Researcher: The target is an AraC family transcriptional regulator from Flavobacteriales, a family known for binding DNA, and the sequence may be only one domain of it. The binder is an antibody Fv, with heavy chain HC and light chain LC, and residues are numbered sequentially along each chain.
Target sequence: MHLTSKYLTTIIRKQTGKSILVWINEAVITQAKSLLKTTNLSVMEIADVLNFAESSLFCRFFKRYTSMTPSAYRGN
Starting design: VH: EVKLEESGGGLVQPGGSMKLSCATSGFNFDNFWMDWVRQSPEKGLEWVAEILNKKDGSATYYAESVKGRFTISRDDSKRRVYLQMNTLRAEDTGIYYCTGQPENYAYLAYWGQGTLVTVSA VL: DVVMTQTPLSLPVSLGNQASISCRSSQSLLTSDGSSSLHWYLQKPGQSPKLLIYKASNRASGVPDRFSGSGSGTDFTLKISRVEAEDLGVYFCSQWLGDTPTFGSGTKLEIK

This is the structural model for those sequences.
């Protein structure tokens, strides 16, 4: 039997109330927040650490899930 | 006194091209991501394209229905946003709104009055 | 894409009465701060949409307190406690969690 991502998402959703994609995105956001608050890495460097192809992709992702840009979150 | 004023709409045949322009004033344009949203009776409100500000990398994003045909751009010195529309289809018909997304939240705070684009043979 | 379902599509109401509009999303709209990425817009006749409520329950600047939003996750409600003539128009809910924002089909509020 071949398991699909939809099937895995359904199982995780039943157990946690969230899709597997939401779970992964929350983990990435948590790590991004930590890097922004606890390091001097640039937004570009954080995007690289988190495996975003470009800093703009990271900025758009971060704003969608946190309601603010990475630079705004960092505090200046 | 926030203003977003679209222009450039009109009648065009399928396969044709059109460039929309949006003049903005009364807000800090450099801190805004800018979006185009269209409205038709059949599809309602539909997001079309987004361009990030320079600080956040100037990247562009498109709805799947317009990818490869539409190009969003901005001129920060003139505080203007553009939408180049190529290979137009009947389903692109609608009112096109220029919209402003503030840097610190993902919603469309400012909307222009819209410009009508009609794609008809 | 996240599907936004509004009910009713048409809502006739007498002036001074309460109106209630429902919006349901096909996915949870919760963000990492515990709020929901659900916004309400009002399009008055002959006008473009204007932001009314953001993050499910926060009134935009200049919006009267007779407008209130509630709900979380997937089920949301907009209430107008005492409808006035200036409140007539089409109400849209919208989500912006993830890559592509989507809108509900709209609810037309009209005089009974």
């Amino acid at each position: 039997m071949h398991l699909t991502s939809k099937y895995l998402t359904t199982i995780i959703r039943k157990q946690t109330g969230k899709s597997i994609l939401v779970w992964i995105n929350e983990a990435v956001i948590t790590q991004a927040k930590s890097l922004l608050k606890t390091t001097n890495l640039s937004v570009m460097e954080i995007a690289d650490v988190l495996n975003f192809a470009e800093s703009s992709l990271f900025c758009r992702f971060f704003k969608r899930y946190t309601s603010m840009t990475p630079s705004a979150y960092r505090g200046n | 006194e926030v203003k977003l004023e679209e222009s450039g709409g009109g009648l065009v045949q399928p396969g044709g091209s059109m460039k929309l322009s949006c003049a903005t004033s009364g807000f800090n344009f450099d801190n805004f991501w800018m979006d185009w949203v269209r409205q038709s009776p059949e599809k309602g409100l539909e997001w079309v394209a987004e361009i990030l500000n320079k600080k956040d990398g100037s990247a562009t994003y498109y709805a799947e229905s317009v990818k490869g045909r539409f190009t969003i751009s901005r001129d920060d010195s003139k505080r203007r946003v553009y939408l180049q529309m190529n290979t137009l289809r009947a389903e692109d018909t609608g009112i096109y709104y220029c919209t402003g997304q503030p840097e610190n939240y993902a919603y469309l705070a400012y909307w222009g009055q819209g410009t009508l684009v009609t794609v008809s043979a | 894409d996240v599907v936004m379902t509004q009910t009713p599509l048409s809502l006739p109401v007498s002036l001074g009465n309460q109106a209630s509009i429902s919006c349901r999303s096909s996915q949870s709209l919760l963000t990492s701060d515990g709020s929901s990425s659900l916004h309400w817009y009002l399009q008055k006749p002959g006008q473009s949409p204007k932001l009314l409520i953001y993050k499910a329950s926060n009134r935009a600047s200049g919006v009267p307190d007779r407008f209130s939003g509630s709900g979380s996750g997937t089920d949301f409600t907009l209430k107008i406690s005492r409808v006035e003539a200036e409140d007539l128009g089409v109400y849209f809910c919208s989500q912006w969690l993830g890559d592509t924002p989507t809108f509900g089909s709209g609810t037309k509020l009209e005089i009974k």
How does the starting design sit?

Modeller: Mostly through HC, on a patch rich in positive charge. HC Trp33 packs against target Cys59, Arg60, Lys63 and Thr69, while HC Glu50 forms a salt bridge with target Arg60. HC Leu52 and Asp56 lie over the helix carrying target Ser56 and Cys59. The third HC loop, CDR-H3, follows target Lys63 and Ser67, with Gln101 hydrogen-bonding to Lys63. LC adds Ser32 at target Tyr65 and a backbone hydrogen bond from Asp99 to target Arg60. All of this, including every effect on binding discussed here, is estimated from modelled structures, and no experiment has tested it.

Researcher: Start late in CDR-H3, with glutamine in place of HC Ala106. What happens?

Modeller: The replacement is predicted to strengthen binding, so this design becomes the parent. The contacts don't say why. Alanine and glutamine both make only slight contact with target Lys63, and elsewhere some contacts disappear, including the backbone hydrogen bond from HC Gly57 to target Ser56 and the one between LC Ser32 and target Lys33. A longer polar side chain is at least compatible with a lysine neighbor.

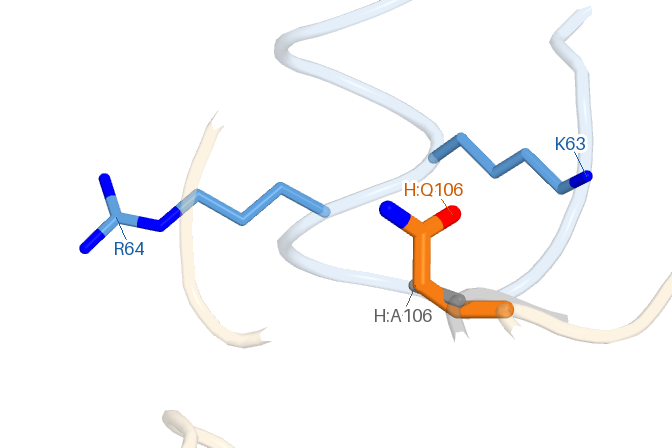
Glutamine (orange) in place of HC Ala106 (gray), with target Lys63 and Arg64 in blue. Only one of the repeated predictions is pictured each time, with dashes for its possible hydrogen bonds; the text goes by what most predictions agree on, which may be fewer bonds.

Researcher: One residue earlier in that loop, consider arginine in place of HC Tyr105.

Modeller: By the model, this design is far less likely to bind, and the parent stays. Tyr105 offers its backbone to target Lys63 as a hydrogen bond; with arginine, the model no longer settles on a reliable docked arrangement, so there are no new contacts to read. A plausible reason is the loss of the aromatic ring.

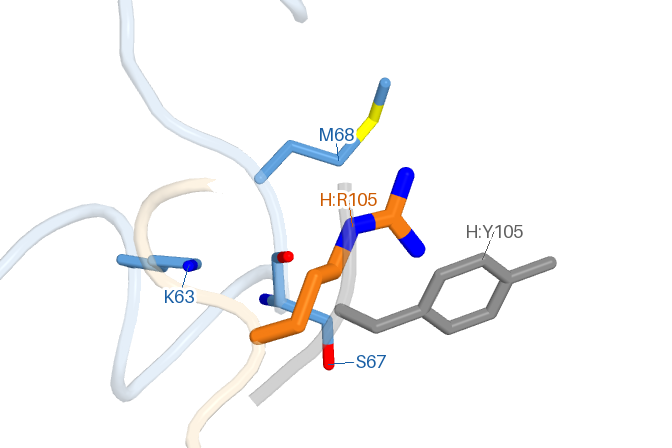
Arginine in place of HC Tyr105, laid onto the parent's pose, with target Lys63, Ser67 and Met68.

Researcher: Now the light chain: lysine in place of LC Ser32, in CDR-L1.

Modeller: That is predicted to weaken binding severely, and it is not carried forward. In the parent, the serine makes light contact with target Tyr65. The lysine variant has no dependable pose. Perhaps a long side chain is too bulky where a small one sits.

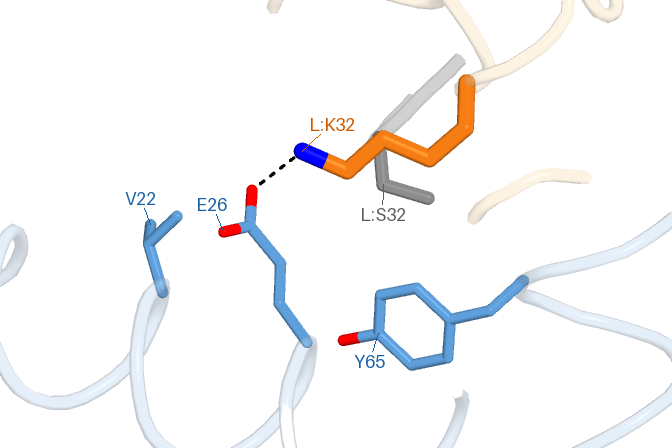
Lysine in place of LC Ser32, with target Val22, Glu26 and Tyr65.

Researcher: Back in CDR-H3, what about isoleucine in place of HC Glu103?

Modeller: The complex is predicted to be strongly destabilized, so the parent is unchanged. Glu103 shares a backbone-to-backbone hydrogen bond with target Thr69 and packs against Thr69 and Ala72. The model finds no trustworthy placement for the isoleucine version, and the parent's contacts alone don't explain why.

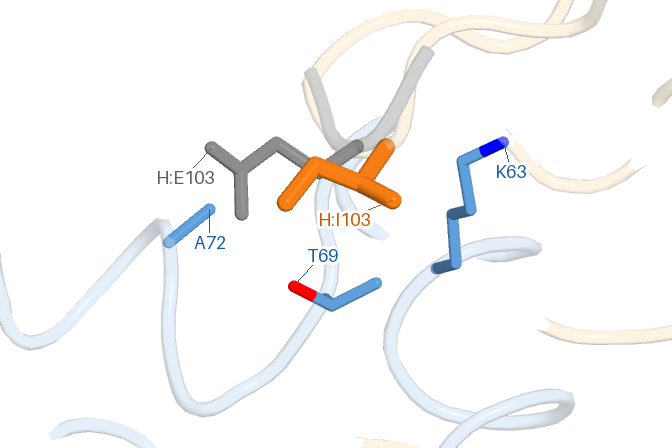
Isoleucine in place of HC Glu103, with target Lys63, Thr69 and Ala72.

Researcher: HC Asp56 is in CDR-H2, near the target's Thr69 to Ser71 stretch. Suppose glutamine takes its place?

Modeller: Binding is predicted to be much weaker, and the replacement is dropped. In the current parent, Asp56 only brushes target Cys59, Thr69 and Ser71, yet with glutamine the docking becomes unreliable. Glutamine is also polar, so the missing negative charge is the likelier culprit, though that is an inference.

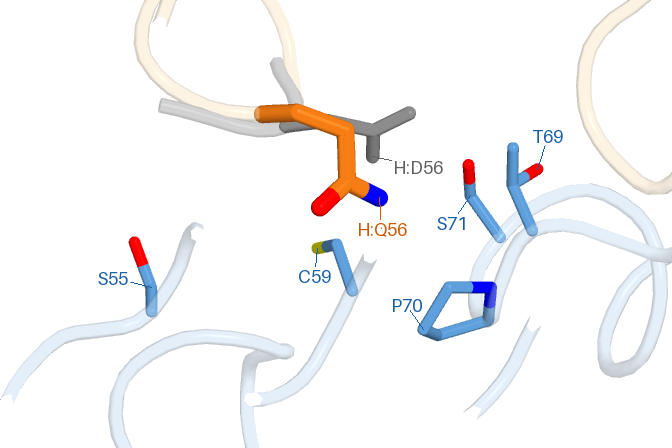
Glutamine in place of HC Asp56, laid onto the parent's pose, with target Ser55, Cys59, Thr69, Pro70 and Ser71.

Researcher: Return to HC Glu103, this time with proline in its place.

Modeller: This design is more likely to bind, by the model, and it becomes the new parent. Proline keeps the backbone-to-backbone hydrogen bond with target Thr69 and still packs there, while giving up the contact with target Ala72. Elsewhere, HC Asn53 gains a hydrogen bond to target Ser71. The glutamate's charge is evidently not needed here, and proline's rigidity may help hold the loop in shape.

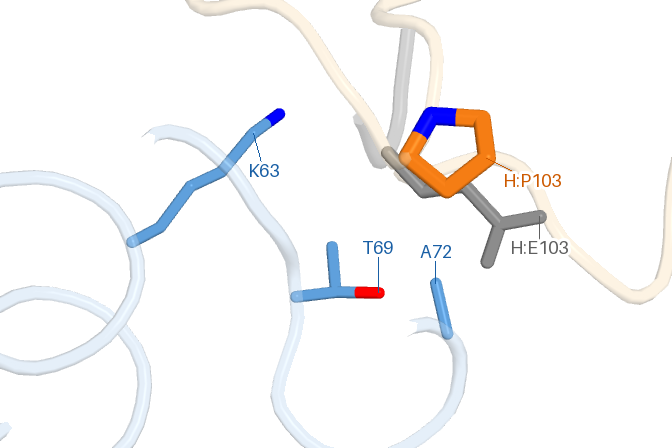
Proline in place of HC Glu103, with target Lys63, Thr69 and Ala72.

Researcher: Next, two replacements together in CDR-H2: methionine in place of HC Leu52 and leucine in place of HC Lys55.

Modeller: The pair is predicted to stabilize the complex, and both changes enter the parent. Leu52 packs on target Cys59; methionine covers Ser56 as well. At position 55, lysine and leucine both pack on target Ser71. Asp56 loses its packing on target Pro70. Removing a positive charge from a binder facing a positively charged patch could help, but the two changes came together, so neither can be credited alone.

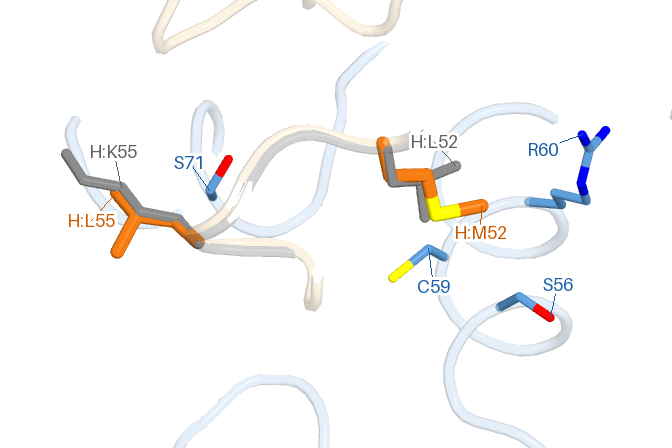
Methionine in place of HC Leu52 and leucine in place of HC Lys55, with target Ser56, Cys59, Arg60 and Ser71.

Researcher: Does HC Asp56 accept an aromatic residue, phenylalanine?

Modeller: It is predicted to weaken binding drastically, so Asp56 remains. In this parent the aspartate is busier than before: its side chain hydrogen-bonds to both the backbone and the side chain of target Ser71, and it packs on Cys59 and Ser71. Phenylalanine can make no such side-chain hydrogen bonds, and the model reaches no credible pose. As with glutamine, the negative charge is gone.

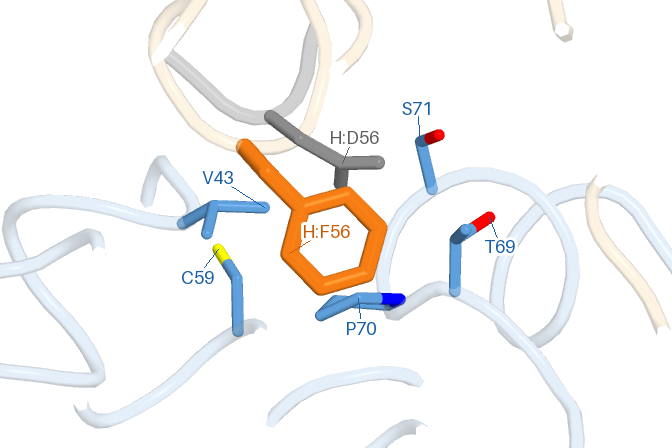
Phenylalanine in place of HC Asp56, laid onto the parent's pose, with target Val43, Cys59, Thr69, Pro70 and Ser71.

Researcher: HC Trp33, in CDR-H1, sits over the middle of the patch. Try tyrosine in place of it.

Modeller: By the model, binding becomes far less likely, and tryptophan stays. Trp33 packs on target Cys59, Lys63 and Thr69, whereas tyrosine keeps only Thr69. HC Asp56 picks up packing on target Pro70, but that evidently doesn't compensate. The smaller ring probably cannot cover the same surface.

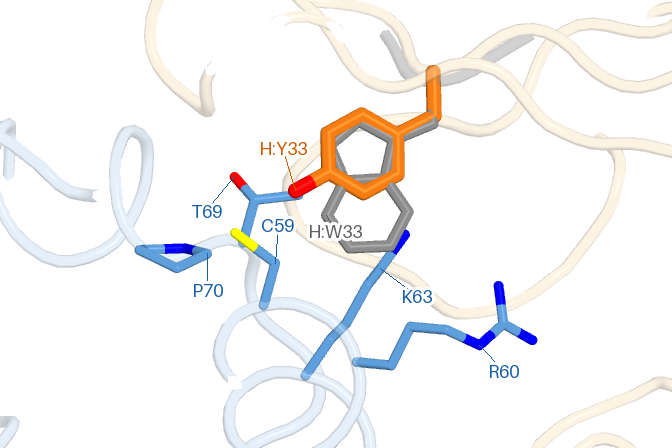
Tyrosine in place of HC Trp33, with target Cys59, Arg60, Lys63, Thr69 and Pro70.

Researcher: And histidine in place of HC Glu50, the residue facing target Arg60?

Modeller: A large loss of binding is predicted, and the parent stands. Oddly, the contact looks fuller: glutamate only grazes Arg60 in this parent, while histidine packs on it. More contact is not always better contact. The likely cost is the loss of a negative charge beside a positive one.

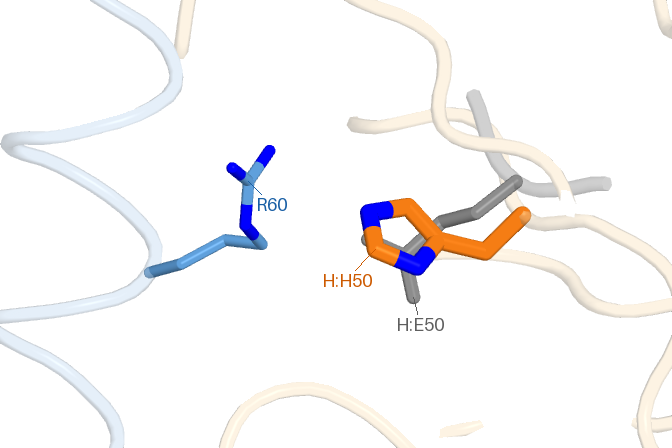
Histidine in place of HC Glu50, with target Arg60.

Researcher: Now a CDR-H3 pair: valine in place of HC Pro103 and asparagine in place of HC Tyr105.

Modeller: Together they are predicted to destabilize the complex badly, and neither is kept. Yet the listed contacts largely survive. Valine holds the backbone hydrogen bond with target Thr69 and packs on Thr69 and Ala72; asparagine retains the backbone hydrogen bond to target Lys63; HC Asp56 even gains one to Thr69. Losing proline's rigidity and tyrosine's ring may both matter, but this design can't separate them.

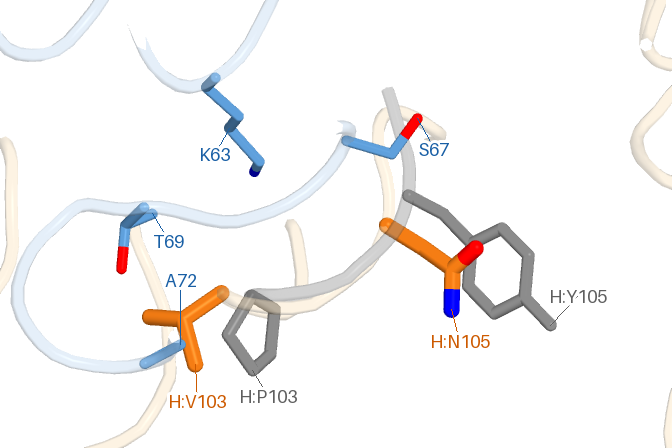
Valine in place of HC Pro103 and asparagine in place of HC Tyr105, with target Lys63, Ser67, Thr69 and Ala72.

Researcher: On the light chain, what does asparagine do in place of LC Gly98, in CDR-L3?

Modeller: Predicted binding is essentially unchanged, so the parent is retained. Glycine just touches target Arg64, while asparagine packs on it. That extra contact seems to buy nothing, perhaps because a neutral side chain offers arginine no opposite charge.

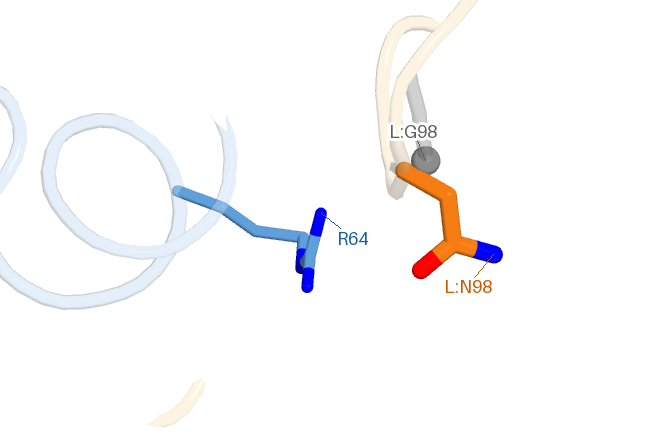
Asparagine in place of LC Gly98, with target Arg64.

Researcher: Another pair, then: valine in place of HC Trp33 and asparagine in place of HC Ala59, the latter in CDR-H2.

Modeller: This design is predicted to bind far more weakly, and the parent continues. Valine keeps only the packing on target Lys63, losing Cys59 and Thr69. Asparagine packs on target Ser56 just as alanine does, but HC Met52 loses its own packing there. New contacts from HC Asn53, Asp56 and Asn104 don't rescue it. The lost aromatic surface at position 33 is a reasonable suspect, though the pairing leaves the blame unproven.

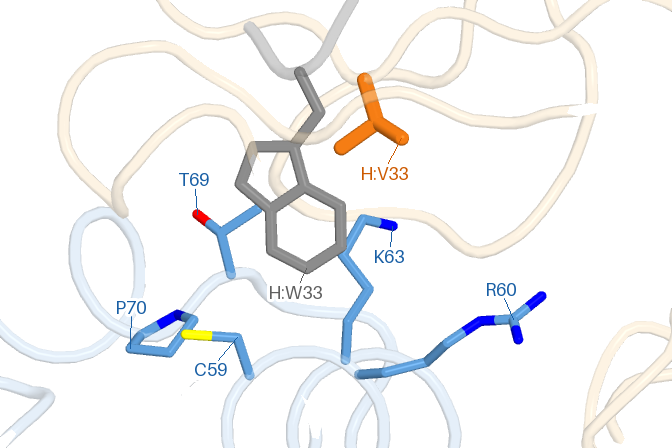
Valine in place of HC Trp33, with target Cys59, Arg60, Lys63, Thr69 and Pro70.

Researcher: What about threonine in place of HC Asn104, in CDR-H3, combined with arginine in place of LC Ser28, in CDR-L1?

Modeller: The combination is predicted to strengthen binding, and both replacements join the parent. Neither residue does much directly. Threonine, like asparagine, makes only glancing contact around target Ser67 and Met68, now reaching Lys63 too, and position 28 has no lasting target contact before or after. The visible gains are next door: HC Tyr105 packs on target Ser67 and shares a backbone-to-backbone hydrogen bond with it, and HC Asp56 packs on Pro70. Which replacement is responsible remains open.

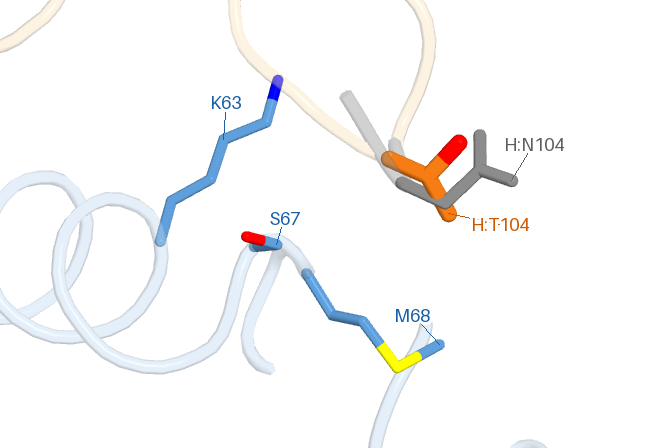
Threonine in place of HC Asn104, with target Lys63, Ser67 and Met68.

Researcher: Consider valine in place of HC Pro103 again, now with threonine in place of LC Asp99, in CDR-L3.

Modeller: Binding is predicted to fall sharply, and the parent is untouched. Valine preserves the backbone hydrogen bond with target Thr69 and adds packing on Thr69 and Ala72. On the light chain, Asp99 has a salt bridge with target Arg64; threonine, being uncharged, can't form one and leaves a backbone hydrogen bond to target Arg60 instead. That loss is a plausible contributor, but the valine may be one as well.

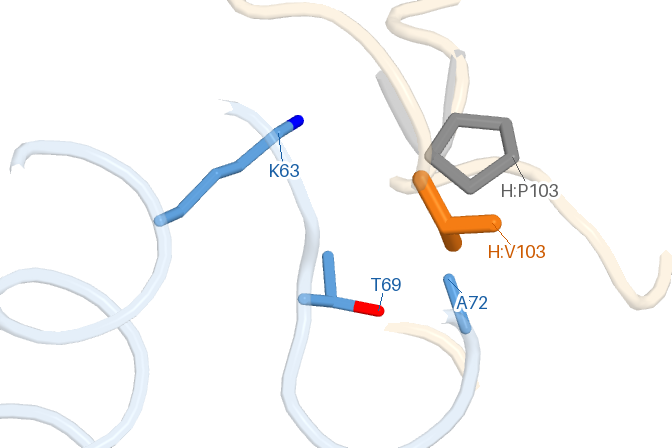
Valine in place of HC Pro103, with target Lys63, Thr69 and Ala72.

Researcher: And two glutamines in CDR-H2, in place of HC Met52 and HC Ala59?

Modeller: The model makes this design less likely to bind, so neither glutamine is kept. Met52 packs on target Ser56, Cys59 and Arg60; glutamine there scarcely meets them. Glutamine at 59 does better on paper, adding a hydrogen bond and packing to target Ser55. The net loss suggests that the greasy contact at 52 matters more, but the two aren't tested apart.

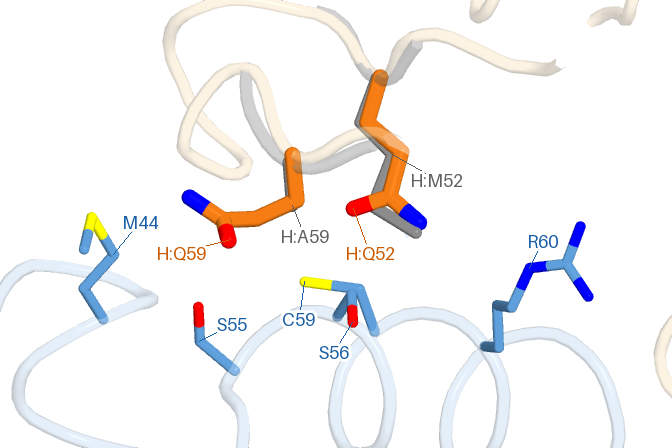
Glutamines in place of HC Met52 and HC Ala59, with target Met44, Ser55, Ser56, Cys59 and Arg60.

Researcher: Finally, glutamate in place of HC Tyr105, with leucine in place of LC Ser32.

Modeller: That pair is predicted to weaken binding, and the parent holds. Glutamate keeps the backbone hydrogen bonds to target Lys63 and Ser67 but loses tyrosine's packing on Ser67. Leucine packs on target Glu26 and Tyr65, at the price of serine's hydrogen bond to the Tyr65 backbone. Either loss could contribute.

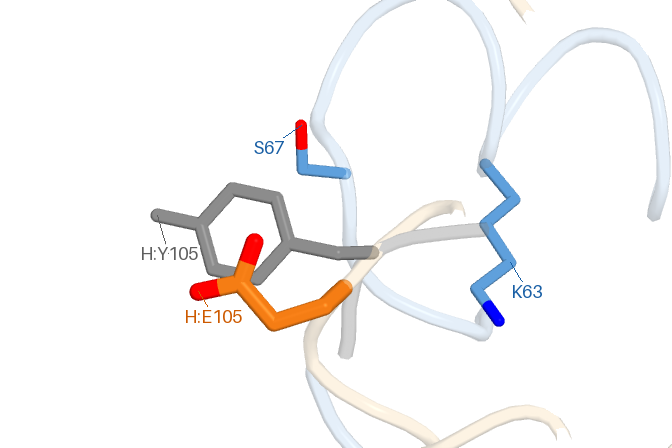
Glutamate in place of HC Tyr105, with target Lys63 and Ser67.

Researcher: So which design is the overall best?

Modeller: The one with threonine at HC 104 and arginine at LC 28, which also carries HC Gln106, Pro103, Met52 and Leu55. It is predicted to bind far better than the starting design.
Final design: VH: EVKLEESGGGLVQPGGSMKLSCATSGFNFDNFWMDWVRQSPEKGLEWVAEIMNKLDGSATYYAESVKGRFTISRDDSKRRVYLQMNTLRAEDTGIYYCTGQPPTYQYLAYWGQGTLVTVSA VL: DVVMTQTPLSLPVSLGNQASISCRSSQRLLTSDGSSSLHWYLQKPGQSPKLLIYKASNRASGVPDRFSGSGSGTDFTLKISRVEAEDLGVYFCSQWLGDTPTFGSGTKLEIK

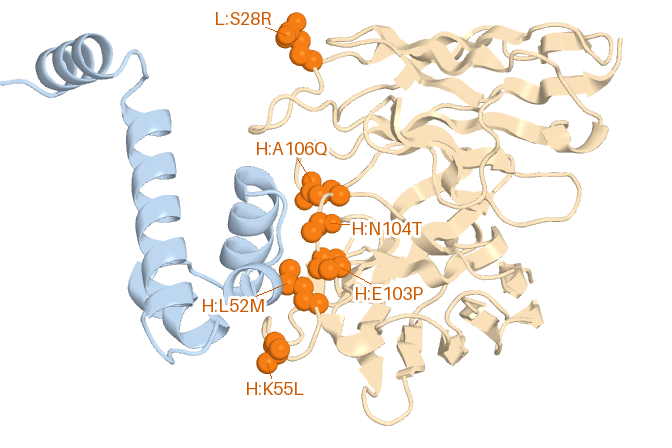
The whole final complex, target pale blue and binder pale orange, with side chains that differ from the start as orange spheres.

Researcher: What does this target want from a binder?

Modeller: The predictions favor a large aromatic at HC 33, where tryptophan spans target Cys59, Arg60, Lys63 and Thr69; tyrosine alone is much worse. They favor negative charge at HC 50, near Arg60, and at HC 56, where aspartate hydrogen-bonds to Ser71. LC Asp99 probably belongs with them through its salt bridge to Arg64, though it was changed only alongside another residue.

At HC 52, an unbranched greasy side chain such as methionine looks suitable, with less certainty because it always changed in company. HC 103 favors proline: isoleucine fails there, and valine appears only in losing pairs. HC 105 favors tyrosine, since arginine alone is much worse and asparagine and glutamate both sit in weaker pairs. LC 32 favors a small serine over lysine, and probably over leucine. LC 98 seems tolerant.

What to avoid is trading away a negative charge beside the target's arginines, shrinking the central aromatic, or judging a replacement by contact alone. Histidine at HC 50 touches more and is predicted to bind far worse.